Single substitutions in a minibinder against an ABM domain-containing protein

Target, an ABM domain-containing protein from Pseudomonadota: MDDFYVLAVLYAKPGREAELREKLRAVVEPSRCDAGNLRYELFEQKDDPRRFVFVEHWENPAAQEAHHTQSEHIRRFQEDGSDAVERVELFYRMTLVS

Starting minibinder, 80 residues: SMSREEKRRRGLELLERLAARYRELRAAGEEDYSSPEVREAFAELSRIFGLNPEEIPELITAPIFEFYYNVFAFRVKKLQ

This is the structural model for those sequences.
Amino acid sequence: MDDFYVLAVLYAKPGREAELREKLRAVVEPSRCDAGNLRYELFEQKDDPRRFVFVEHWENPAAQEAHHTQSEHIRRFQEDGSDAVERVELFYRMTLVS
Amino acid sequence: SMSREEKRRRGLELLERLAARYRELRAAGEEDYSSPEVREAFAELSRIFGLNPEEIPELITAPIFEFYYNVFAFRVKKLQ
């Protein structure tokens, strides 16, 4: 099993934080049902509520890639929710060190 | 100002160039997709669709590239 983690950070346009939060929240449960998903959590930064963080854990990189590039709920977010995104700040694919 | 058809045609040209560059960089195992041509293509797409080109990240990794590519591909498709 190739443990595979993701840290992804999106930044909302000013005044659209609540909209982005709800649209991002909508992808969480469907993503937990994607094949190979072990963990899928959405966080809002305490000091800046425009910043949203996903922490993800997948059985292998291929599962995450299929989720990211092929899932309908991600595609719908890109279509319907992306206008509320000012930028994607980072997207890290990670392995656990300890 | 660009007509709807001009936006569609130019958008498709830029997406095709981006897709070709993505395949090259991915095949080479690159982590940094931020070449001037990639940045300029995303900046022009941003301008075509009324988005701020300054919000394109300085460092473009493969997943960031994929996100913006798919967003712009959808917007070009809506011009049909």

The site combined a helical region of the target, including E65, H68, Q78, E79, S82 and D83, with strand residues from E86 to R93. Helix 3 of the binder lay across both, while binder R26 in helix 1 and E55 in a loop reached charged residues of the target. All structures and outcomes here were computed rather than measured, and real binding may differ. Each variant was made from the best design so far, called the template, and was compared with it.

1. R75L ranked lower than the starting design. Binder R75, in helix 3, had formed a salt bridge with target D83, and with leucine there the binder could not be placed reliably on the target. Leucine offers neither a charge nor a side-chain hydrogen bond donor, so it probably suited this polar, acidic patch poorly.

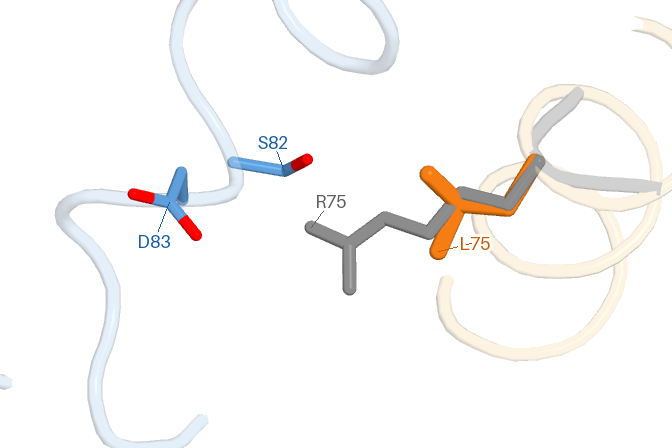
R75L near target S82 and D83, with the variant laid onto the template's pose, the old side chain in gray, the new one in orange and target residues in blue. Throughout, dashed lines are the polar contacts of just the one model drawn; the text follows the consensus of the predictions, so the two can differ.

2. R26L gave a poorer predicted binder. The arginine had reached from helix 1 to pair with target E65, whereas the variant had no well-defined binding position. This suggested that the salt bridge helped to hold the binder in place, although it lay outside the main contact helix.

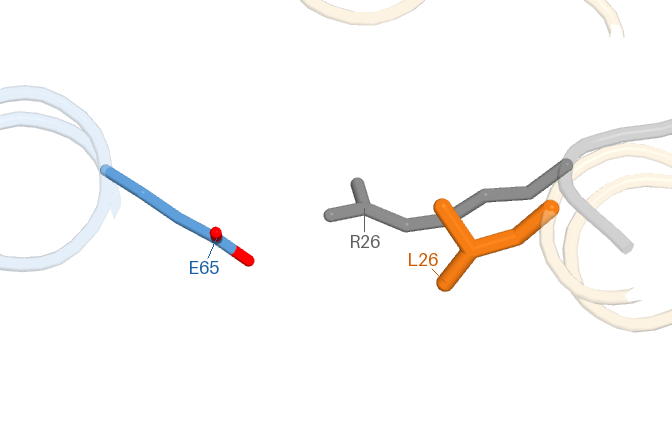
The R26L substitution beside target E65.

3. E55K was disfavored by the calculation, and the starting design remained the template. In its loop, binder E55 had packed against the like-charged target E86 while forming a salt bridge with target R87. A lysine might in principle pair with E86, but no dependable complex was predicted. The attraction to R87, which the charge reversal would turn into repulsion, apparently mattered more than the unfavorable neighbor.

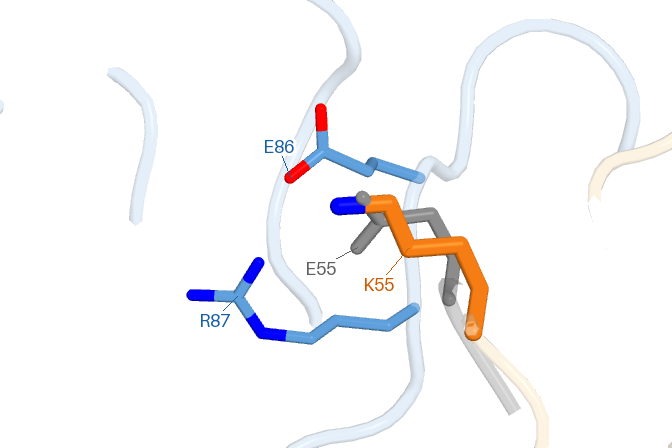
E55K with target E86 and R87.

4. F67Y improved the modelled interface and was carried forward. In helix 3 of the binder, tyrosine packed against target Q78 and V88 just as phenylalanine had, while binder N70 lost its packing against Q78. The hydroxyl may have suited the partly polar surroundings while the ring preserved the packing. No new hydrogen bond appeared, however, and the contacts did not account for the gain.

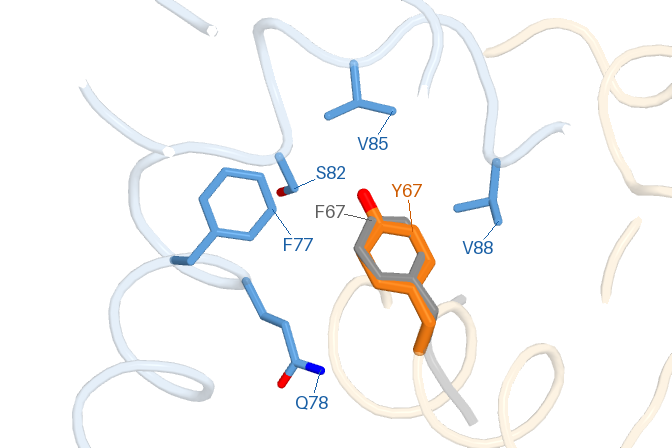
F67Y among target F77, Q78, S82, V85 and V88.

5. With E66N, predicted affinity was lower. Binder E66, in helix 3, had hydrogen-bonded to target H68 and rested against T69, despite lying close to the acidic E65. The shorter asparagine only grazed T69. Elsewhere, binder E31 gained a salt bridge with target R93, and binder V71 lost its packing on target S82. The loss of the H68 bond and the packing plausibly outweighed both the new bridge and any relief of charge repulsion.

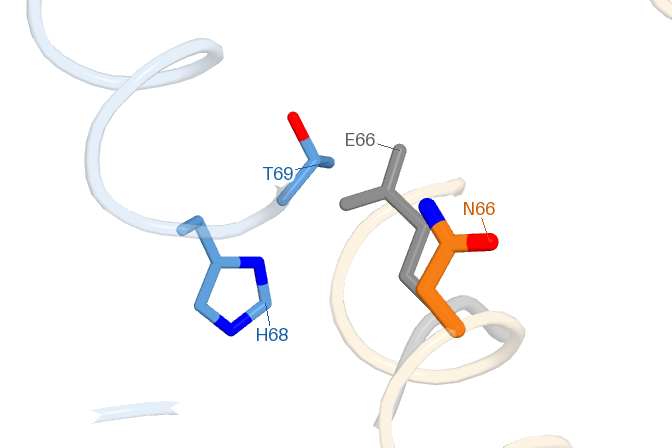
E66N next to target H68 and T69.

6. F74N ranked below the template. At this position late in helix 3, both the old and the new side chain lay against target E79. The variant also restored the packing of binder N70 on target Q78 and added a hydrogen bond from binder K78 to the backbone of E79, so the contacts left the decline unexplained. Asparagine's low preference for helices may have contributed.

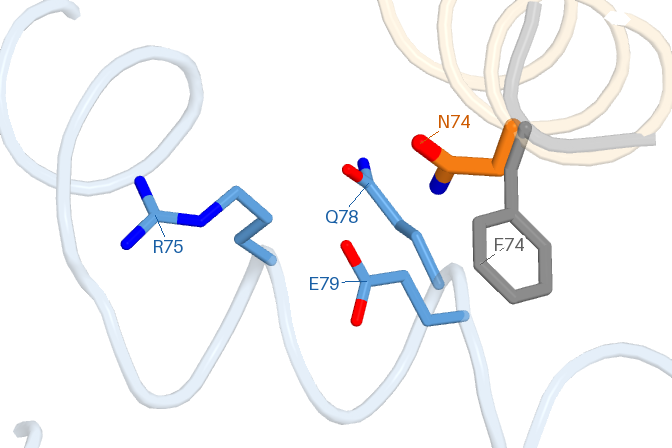
F74N with the target's R75, Q78 and E79.

7. F74S left predicted affinity about the same, and the template kept F74. Serine maintained the contact with target E79, and binder K78 again bonded to that residue's backbone. A large aromatic ring therefore seemed dispensable here, and its removal alone could not explain the result with asparagine.

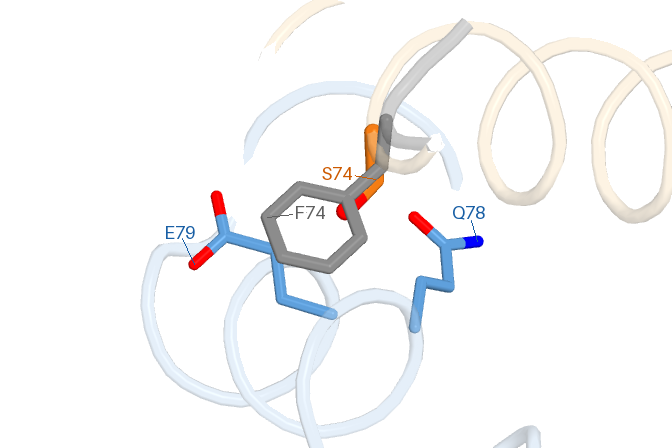
F74S beside target Q78 and E79.

8. F74K was a far poorer predicted binder. Phenylalanine had rested on target E79, but the lysine variant adopted no reliable pose, even though its charge was complementary to that glutamate. Repulsion from the target's own R75, which lay nearby, was one possible cause. Since serine had been tolerated, the penalty more likely came from lysine's charge or length than from the missing ring.

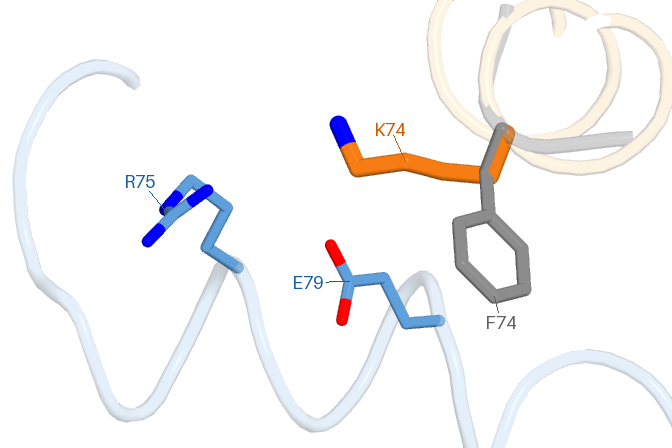
F74K with the target's R75 and E79.

9. V71P was strongly disfavored by the calculation. Binder V71 had packed against target S82, and with proline the placement of the binder became uncertain. Proline lacks the backbone amide hydrogen needed within a helix, so it probably distorted helix 3, which carried most of the interface.

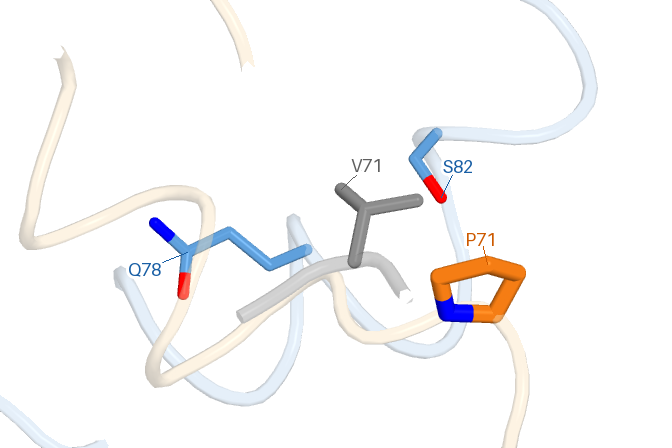
V71P, with the variant superimposed on the template's pose, near target Q78 and S82.

10. L51E ranked higher and joined F67Y in the template. The leucine, in a binder loop, had made only marginal contact with target K13, whereas glutamate formed a salt bridge with it. The new carboxylate also lay near target D83, and binder R75 exchanged its salt bridge with D83 for a hydrogen bond to target S82. Pairing with K13 appeared to be worth more than the cost of bringing like charges together.

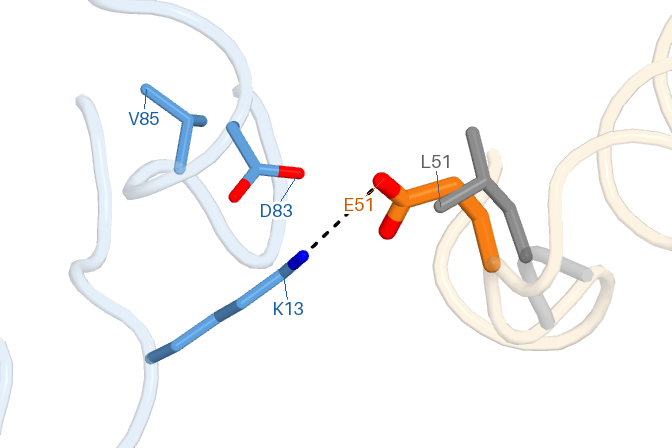
L51E with target K13, D83 and V85.

11. Predicted affinity was much lower with P63L. Binder P63, near the start of helix 3, had packed against target F91 and R93, and the leucine variant yielded no trustworthy arrangement of the two proteins. Proline is well tolerated in the first turn of a helix, and its compact ring may have both set the local backbone and fitted a space too tight for leucine.

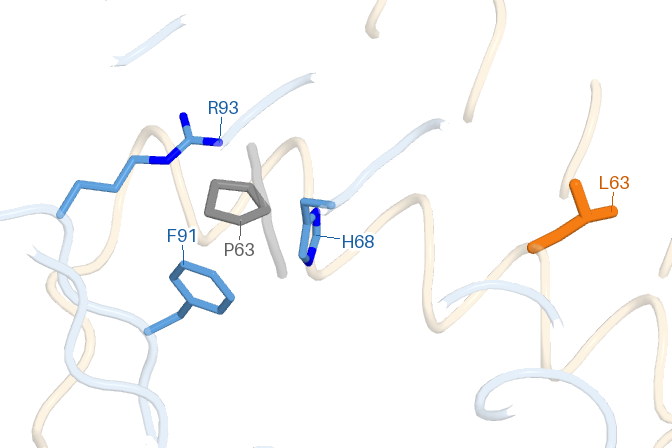
P63L, with the variant overlaid on the template's pose, near target H68, F91 and R93.

12. T61N produced a better predicted binder, which became the template. Threonine in this binder loop had only brushed target F91, but asparagine hydrogen-bonded to its backbone, and binder I64 gained packing against target L90. The amide reaches farther than threonine's hydroxyl, which probably allowed it to engage the target strand and seat the start of helix 3 more closely.

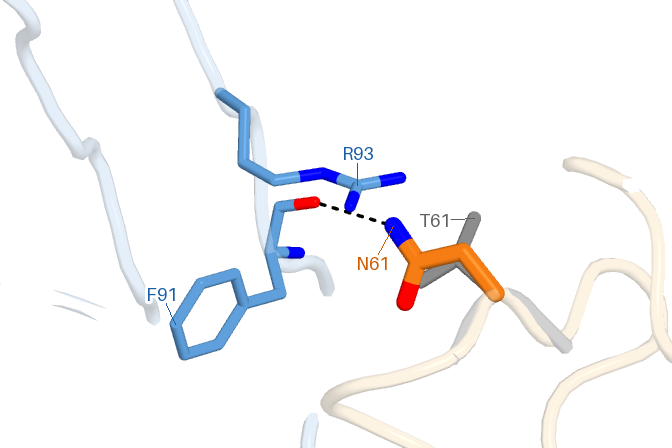
T61N beside target F91 and R93.

13. The modelled interface deteriorated sharply with V71Q. In the current template, binder V71 packed against both Q78 and S82 of the target, and glutamine retained only the S82 contact. The salt bridge from binder E31 to target R93, by then present in the template, was lost, as was the bond from binder R75 to S82. Glutamine is comfortable in helices, so the result pointed to a need for a compact nonpolar side chain as well as an intact backbone.

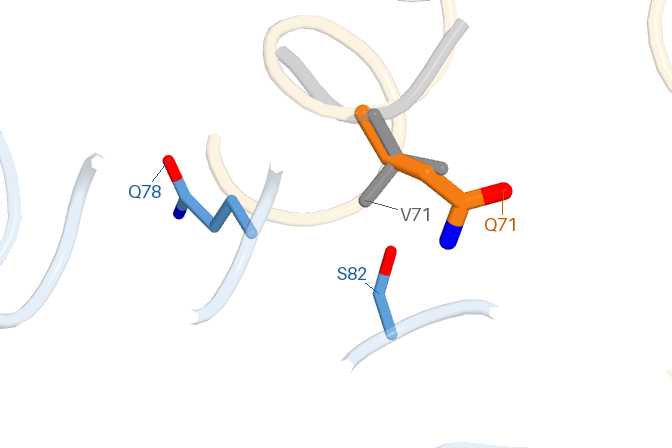
V71Q with target Q78 and S82.

14. N61Y ranked lower, and the asparagine was retained. Tyrosine gave up the hydrogen bond to the backbone of target F91 and made little contact with that residue, while binder E66 lost its bond to target H68. Together with the threonine comparison, this suggested that the position rewarded a precisely placed polar group more than aromatic bulk.

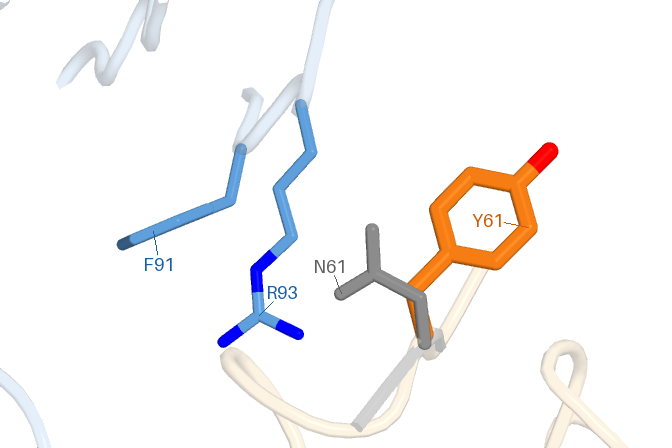
N61Y next to target F91 and R93.

15. The calculation disfavored E66S. Glutamate had both packed against target H68 and hydrogen-bonded to it, whereas serine scarcely reached H68 or T69. New packing of binder P53 against target K13, P14 and E86 did not make up the difference. Serine and asparagine can both form hydrogen bonds, so their shared shortfall implied that glutamate's length, and perhaps its charge, was needed to engage H68.

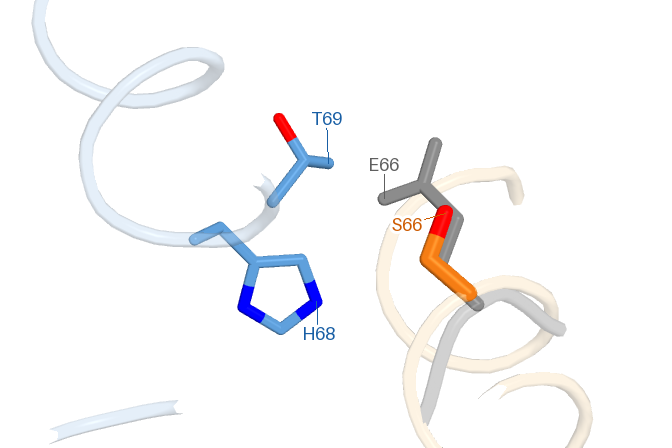
E66S with target H68 and T69.

16. E51I ranked far below the template. The salt bridge with target K13 disappeared, and isoleucine made no consistent contact with the target. As with the original leucine, a nonpolar side chain did worse than glutamate, which supported the inference that charge pairing was this loop position's main contribution. The contacts did not show why the loss exceeded the earlier gain from L51E.

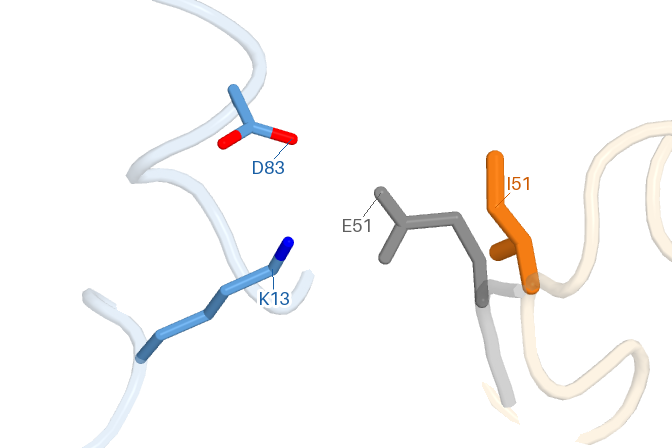
E51I near target K13 and D83.

17. E31Y ranked about level with the template and was not adopted. Binder E31, in a loop, had formed a salt bridge with target R93, while tyrosine made only a glancing contact with target Y92. This bridge thus seemed to contribute little, in contrast to the one at position 51.

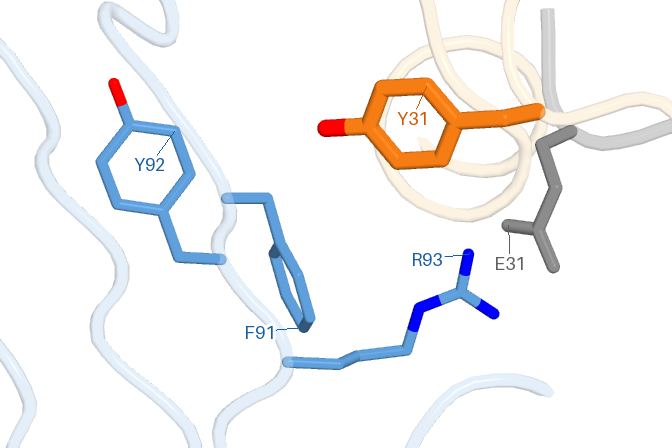
E31Y with target F91, Y92 and R93.

The best design overall was variant 12, carrying L51E/T61N/F67Y: SMSREEKRRRGLELLERLAARYRELRAAGEEDYSSPEVREAFAELSRIFGENPEEIPELINAPIFEYYYNVFAFRVKKLQ

It ranked far higher than the starting design, and its interface was predicted with confidence.

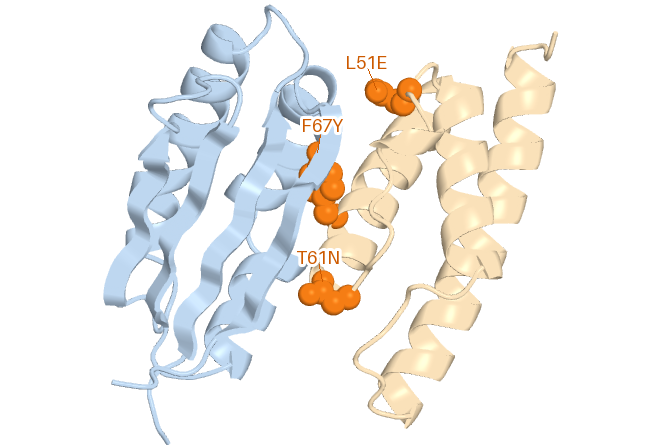
The whole final complex, with the target in pale blue, the binder in pale orange and the side chains of L51E/T61N/F67Y as orange spheres.

Overall, the predictions favored a binder with an unbroken helix spanning the target's helical and strand surfaces. Along that helix they preferred proline at 63 against target H68, F91 and R93, glutamate at 66 to reach H68, tyrosine at 67 against Q78 and V88, a compact valine at 71 against Q78 and S82, and arginine at 75 near S82 and D83. In the final model, binder I64 also packed on target L90 and F91, binder Y68 bonded to the backbone of target V88, and binder N70 bonded to target Q78, although these positions were not varied.

Around the helix, the predictions favored well-matched polar partners: binder R26, E51 and E55 opposite target E65, K13 and R87, respectively, and asparagine at 61 for the backbone of target F91. Binder positions 31 and 74 were more permissive, accepting tyrosine and serine, respectively, although 74 tolerated neither asparagine nor lysine. The changes to avoid, according to the calculation, were nonpolar replacements at 26, 51 and 75, charge reversal at 55, shorter side chains at 66, bulkier ones at 61 and 63, and proline or a longer polar residue at 71.